# Substitutions in a minibinder against a Bacillales dual specificity phosphatase

The starting design was a 70-residue minibinder that paired one strand with a strand of its target, a dual specificity protein phosphatase family protein from Bacillales, and laid two helices against a neighbouring loop.

Target sequence, possibly a single domain: MNIVEMIPHQLYIGGKIKNSDLEFIYNHITAIINLRTEPDLLPFNFNQIVMVWTPLTISSTPGVNWTIKMTKLISRLIDSKHIVFLHDTIGIQRLGFVITAFYMYRFNLTRDQALALIRQKKSNINPPENYMNLLLEFEATLQRS

Starting design: MSKKADYIVIRHKALPPEVLEGHIKKAEELIEKLKKNGIDASDQEKLLKILKMMLEAVKAGDNEESEYEA

A model of the two together, with the target as the first chain:
């Protein structure tokens, strides 16, 4: 199974959805956040699910305003008792950016503190350098608010 | 009450038209396959509607951040 539990009953992360993931997702996930440039084309209807598709590219960042909106969205889903699956293609780079930003916002952490905690559960998380710079910009924004 | 997916698409940057056209073709193929096998494709049809809306926006030169729902 290509899915990692980050926060029990709240937040799971991974890469592109594979056939081996479908049973877990159907039975346990109530919100999917897809960061890939490709939509999730699933071969069945869900009973009830929130499908968020917000494509990111490796080559360019979405900016601080998007980062604020996304971390607030993830928090609202979790506070509304959704079980969130957050994913990109490989589960390393764009996912690494988003999960790090979310930990910074949710738990009041610096970028490096968040990344250290995340890597305890998924050690290969590694946001690209341009996204690492955006995380510093985001950190400064969180400190001013 | 509806038992269907709620789709939300948050586009921070326009995808190239040829990429969107490829996604549309794949979605159409999946929908056809599901219907041929008697499977409800309404969730996939919502996604197809959004993809077509995104393609029209990109062809019109809209590169702004956008949100789509179905």

All structures and binding outcomes described here were computed, and none was measured.

Binder residues Asp6, Ile8 and Ile10 formed the strand pairing through backbone hydrogen bonds with target Met51 and Trp53. Binder Val9, Leu15, Leu47, Leu51 and Met54 surrounded that tryptophan, while the helices followed the target loop from Thr37 to Phe46. Each variant was compared with its parent, the best design up to that point.

## 1. E69Y

Binder Glu69, in the second strand, had no persistent contact with the target. The E69Y variant was a better predicted binder and became the parent. Tyr69 made no lasting contact either, although binder Asp43 gained a backbone hydrogen bond to target Asn45. The contacts offered no direct explanation.

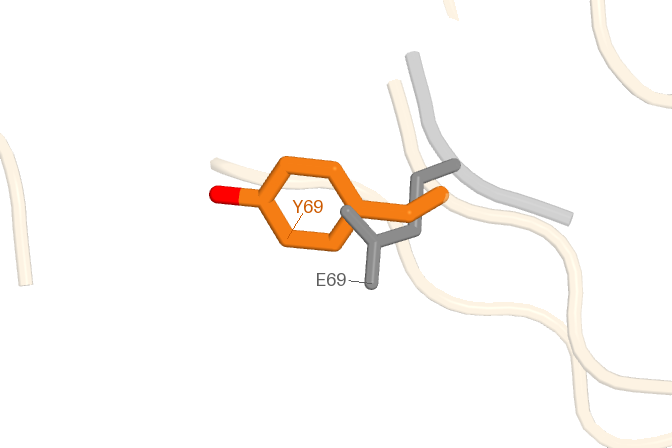
E69Y is shown with the old side chain in gray and the new in orange, with no target residue (blue in other close-ups) near enough to draw. Each close-up shows one of several predicted models, with close polar atoms joined by dashes; the text follows the consensus of the predictions, so the two can differ.

## 2. H12M and E65V

Binder His12 touched target Pro62 and hydrogen-bonded to the Pro55 backbone, while binder Glu65 formed a salt bridge with target Lys69. Predicted affinity was lower with H12M and E65V, and the parent was retained. Met12 lay against target Pro62 and Trp66, but Val65 made no stable contact. Losing either polar interaction may have been responsible.

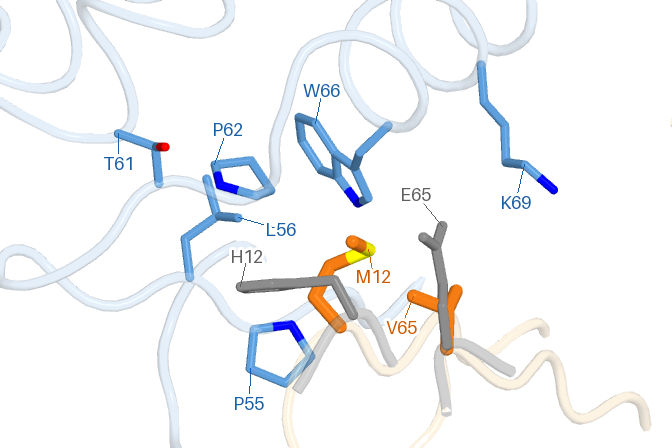
H12M and E65V are shown with target Pro55, Pro62, Trp66 and Lys69.

## 3. I10E and Q44Y

Binder Ile10 made backbone hydrogen bonds to target Trp53 and Thr54, and binder Gln44, in the second helix, bonded to the target Leu42 backbone. Together, I10E and Q44Y were predicted to impair binding severely and were discarded. The variant could not be placed reliably on the target. Burying a charge beside the paired strands, or losing the glutamine amide, could account for this.

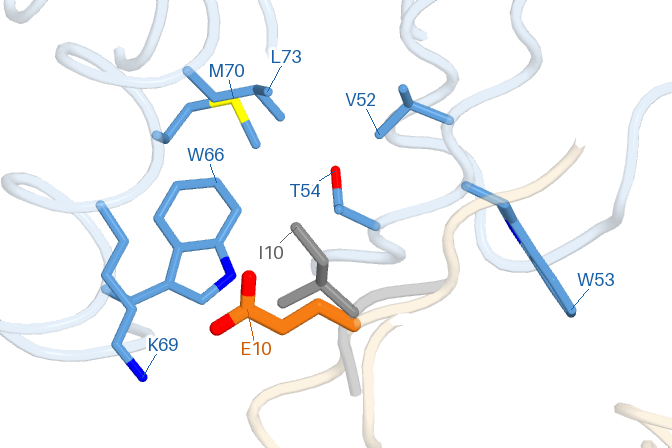
I10E is shown among target Val52, Trp53, Thr54, Trp66 and Leu73.

## 4. D6K and D43N

Binder Asp6 paired with target Met51, and binder Asp43, in the second helix, contacted target Asn45. D6K with D43N was expected to help, and both were carried forward. Lys6 kept the pairing, while Asn43 met target Phe46 and Asn47 and hydrogen-bonded to the Ile49 backbone. A better fit to this loop or the removal of negative charge may have contributed, but neither substitution was tested alone.

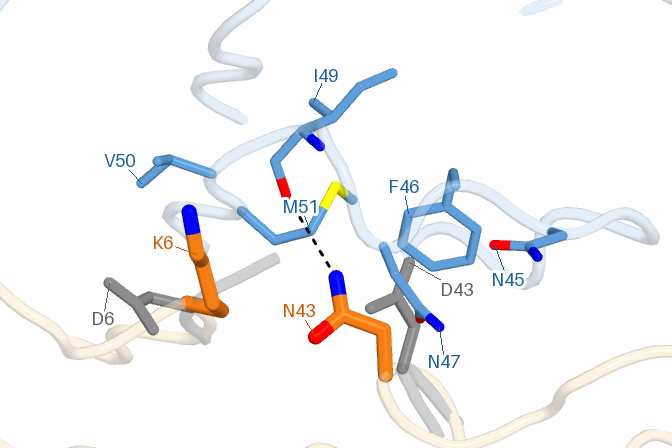
D6K and D43N appear with target Asn45, Phe46, Asn47, Ile49 and Met51.

## 5. H12N and L47Y

Binder His12 rested on target Pro62, and binder Leu47, in the second helix, on target Pro39 and Trp53. Combining H12N and L47Y gave a much poorer predicted binder, which was dropped. Asn12 bonded to the target Pro55 backbone, and Tyr47 touched target Pro39 and Leu41 but not Trp53. Other contacts along the target loop disappeared, suggesting that the larger ring displaced it.

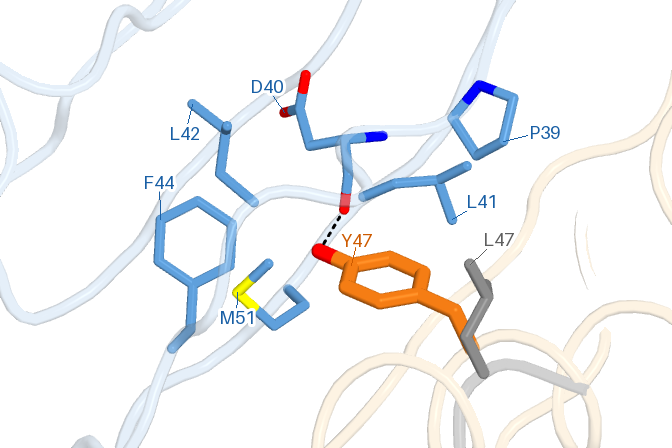
L47Y is shown near target Pro39, Leu41 and Phe44, with the old binder superimposed on the new pose.

## 6. L47F

L47F alone replaced the same leucine beside target Pro39 and Trp53. Predicted affinity was far lower, so Leu47 stayed. Phe47 retained both partners and reached target Leu41, but binder Lys26, Ile39 and Asp40 lost contacts with the target loop. As with tyrosine, an aromatic ring was probably too bulky here.

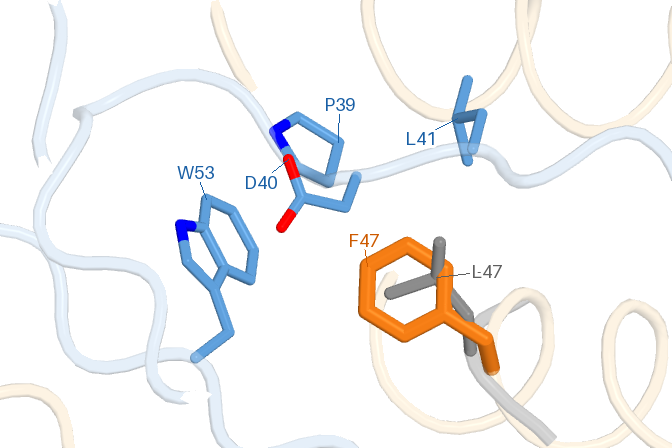
L47F is shown with target Pro39, Asp40, Leu41 and Trp53.

## 7. Y7W and Y68F

Binder Tyr7, in the first strand, lay against target Met51, whereas binder Tyr68, in the second, had no regular partner. Y7W with Y68F was predicted to improve binding, and this variant became the parent. Trp7 remained on Met51, Phe68 stayed free of the target, and binder His12 and His23 gained contacts with target Trp66 and Trp53, respectively. The broader indole may have covered the methionine better, although the two substitutions were not separated.

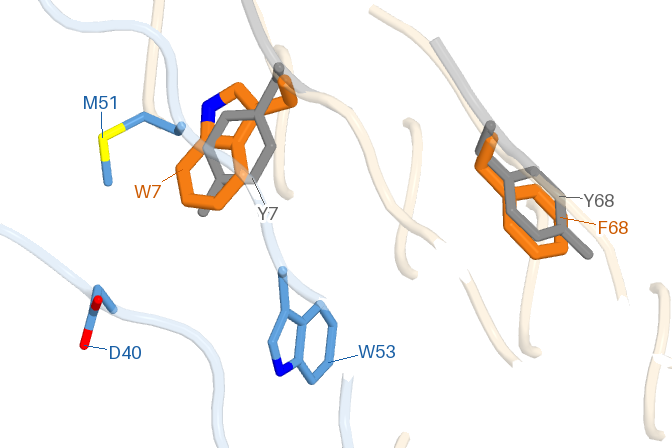
Y7W and Y68F appear with target Asp40, Met51 and Trp53.

## 8. K26R

Binder Lys26, in the first helix, only grazed target Leu41. K26R left predicted affinity essentially unchanged and was not adopted. Arg26 made the same marginal contact, consistent with exchanging similar cationic side chains at the interface rim.

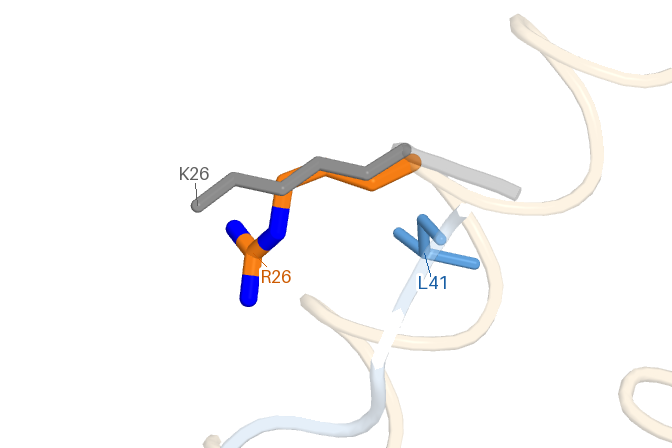
K26R is shown beside target Leu41.

## 9. S42M

Binder Ser42, in the second helix, had no consistent target contact. By the model, the S42M variant was about as likely to bind as the parent, which was kept. Met42 reached target Asn47, but a hydrophobic side chain presumably gained little against a polar loop residue.

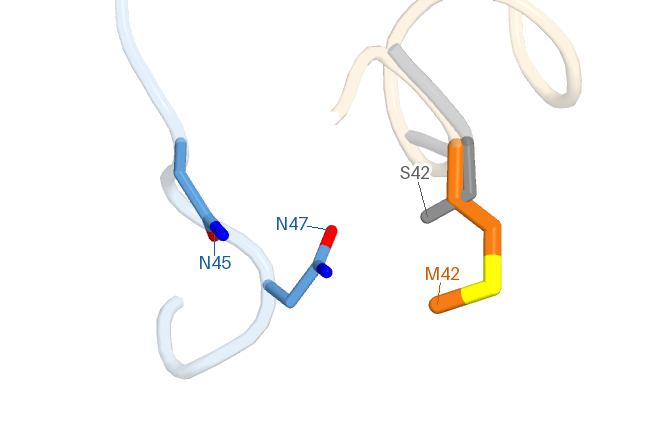
S42M is shown with target Asn45 and Asn47.

## 10. L51F

Binder Leu51, in the second helix, sat against target Trp53. L51F was expected to hurt binding greatly and was rejected. Phe51 touched target Pro39 as well as Trp53, but binder Leu15 and His23 both lost hold of target Thr37. The ring may have crowded these neighbours out of position.

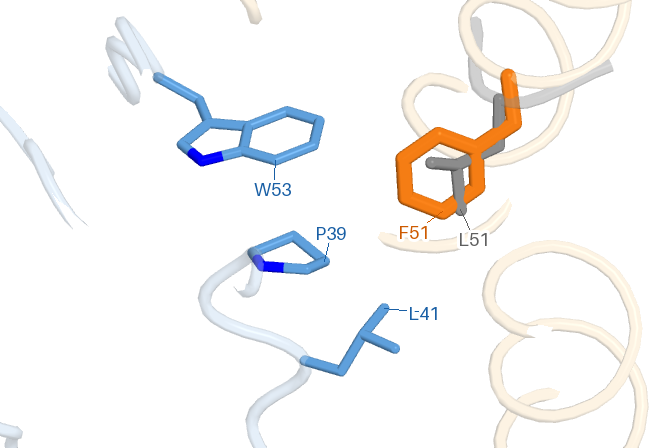
L51F appears with target Pro39, Leu41 and Trp53.

## 11. I8G and E65N

Binder Ile8 contacted target Val52 from the paired strand, and binder Glu65 bridged to target Lys69. With I8G and E65N, the design was less likely to bind, by the model, and neither was kept. Gly8 preserved the backbone bonds but lost Val52, and Asn65 found no lasting partner. Glycine's flexibility may have weakened the strand, though the lost salt bridge could also have mattered.

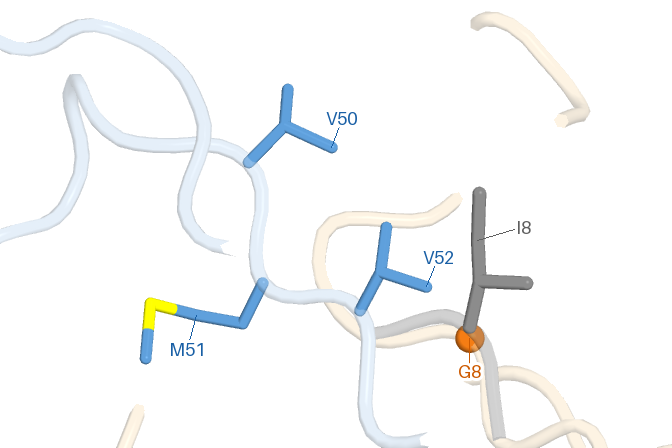
I8G is shown with target Val50, Met51 and Val52.

## 12. E65W

E65W replaced the binder loop glutamate that paired with target Lys69. Predicted binding was about the same, and Glu65 was retained. Trp65 lay against target Asn65, Trp66 and Lys69, while binder His12 lost its contact with Trp66. The new packing may have offset the missing salt bridge, or that bridge contributed little.

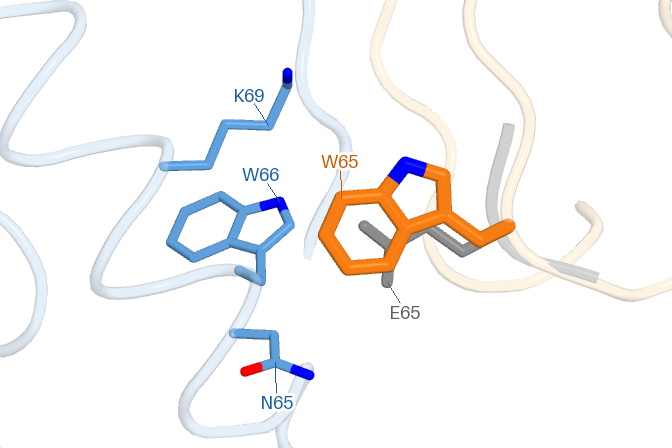
E65W is shown with target Asn65, Trp66 and Lys69.

## 13. L51E

L51E put a carboxylate where binder Leu51 met target Trp53. The variant was a poorer predicted binder and was set aside. Glu51 only brushed target Pro39 and Trp53, and binder Met54 lost contact with the tryptophan. A charge probably suited this hydrophobic cluster poorly.

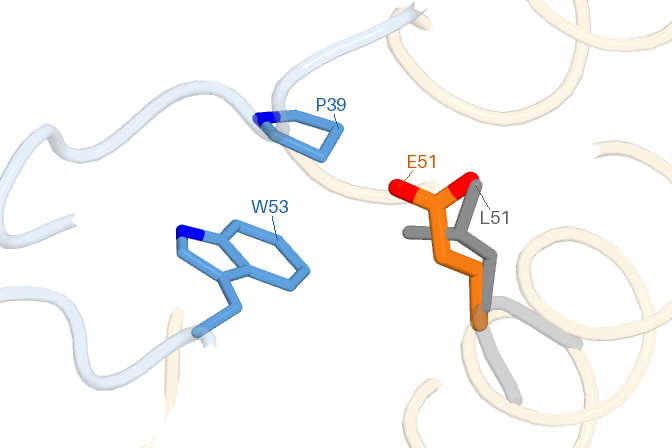
L51E appears beside target Pro39 and Trp53.

## 14. K26S and L30Y

In the binder's first helix, Lys26 skimmed target Leu41 and Leu30 rested against it. K26S with L30Y was expected neither to help nor to hurt, and the parent stood. Ser26 remained marginal, while Tyr30 spread across target Leu41, Leu42 and Pro43. Binder Leu47 lost its Leu41 contact, so packing may simply have been redistributed.

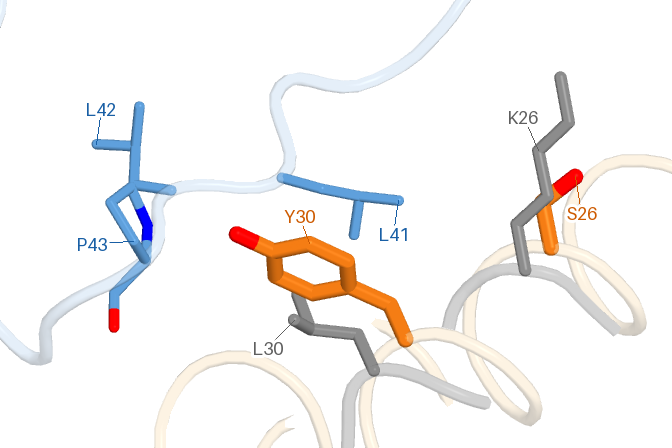
K26S and L30Y are shown with target Leu41, Leu42 and Pro43.

## 15. I8M

Binder Ile8 bonded through its backbone to target Met51 and Trp53 and touched Val52. Predicted affinity was similar with I8M, which was not carried forward. Met8 kept the hydrogen bonds without the Val52 contact, suggesting that this side-chain contact was dispensable.

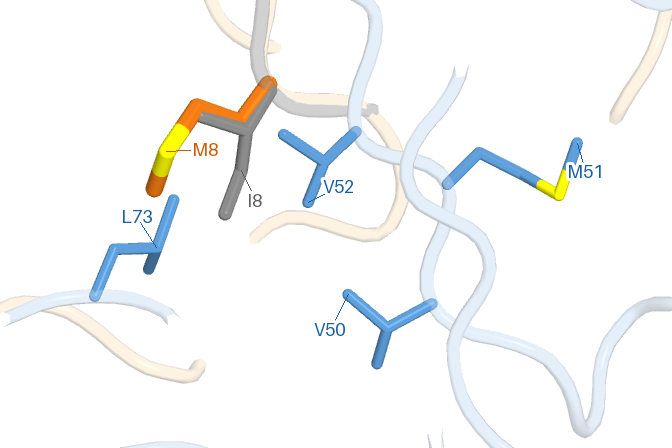
I8M is shown with target Val50, Met51, Val52 and Leu73.

## 16. H12V and Q44F

Binder His12 lay against target Pro62 and Trp66, and binder Gln44 bonded to the target Leu42 backbone. H12V with Q44F was predicted to impair binding sharply and was discarded. Val12 had no persistent contact, and Phe44 met target Leu41, Leu42 and Pro43 without the hydrogen bond. Binder Ile10 and Glu67 also lost target Lys69. Either substitution could have disturbed the pose.

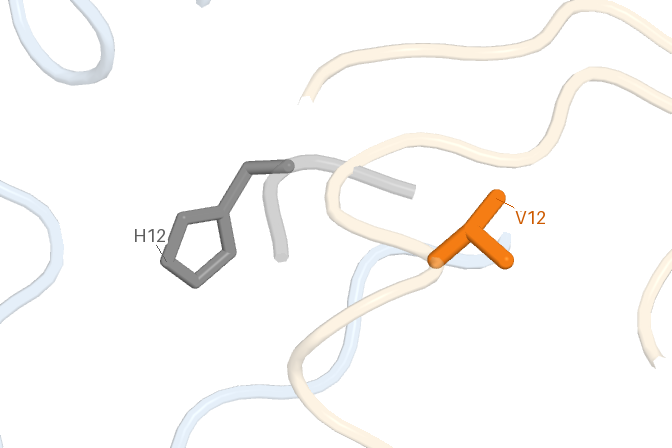
H12V is shown with the old binder overlaid on the new pose and no target residue near enough to draw.

## The final design and what the predictions favored

The best design was variant 7, which carried D6K, Y7W, D43N, Y68F and E69Y. It was a far better predicted binder than the starting design, and its interface was modelled with confidence.

Final design: MSKKAKWIVIRHKALPPEVLEGHIKKAEELIEKLKKNGIDASNQEKLLKILKMMLEAVKAGDNEESEFYA

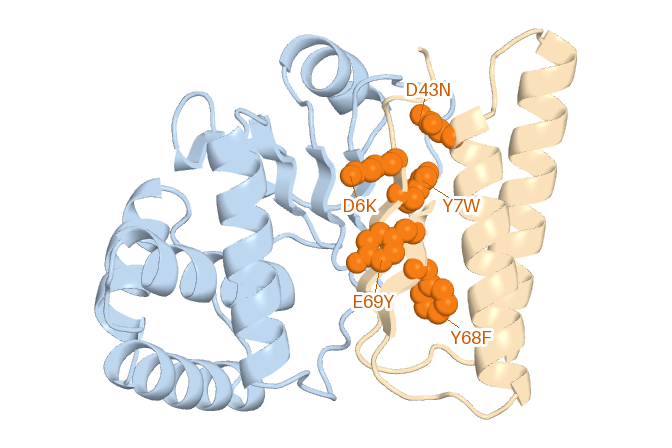
The final complex is shown with the target in pale blue, the binder in pale orange and the side chains that differ from the start as orange spheres.

The predictions favored a binder strand at positions 6 to 10, paired with target Met51 and Trp53, with an aromatic residue at position 7 over the methionine. Around target Trp53 and Pro39, they favored leucine at binder positions 47 and 51, supported by Val9, Leu15, His23 and Met54. They also favored keeping binder His12 against target Pro62 and binder Gln44 bonded to the target loop, although these were only changed alongside other residues. The accepted substitutions removed acidic side chains at positions 6, 43 and 69, but a charge effect remained an inference, and the Asn43 contacts did not persist in the final model.

Binder positions 26, 30, 42 and 65 tolerated some changes without predicted gain, as did position 8 with methionine. The clearest things to avoid were aromatic rings at 47 or 51 and glutamate at 51, followed, on the evidence of paired substitutions, by glycine at 8 and glutamate at 10.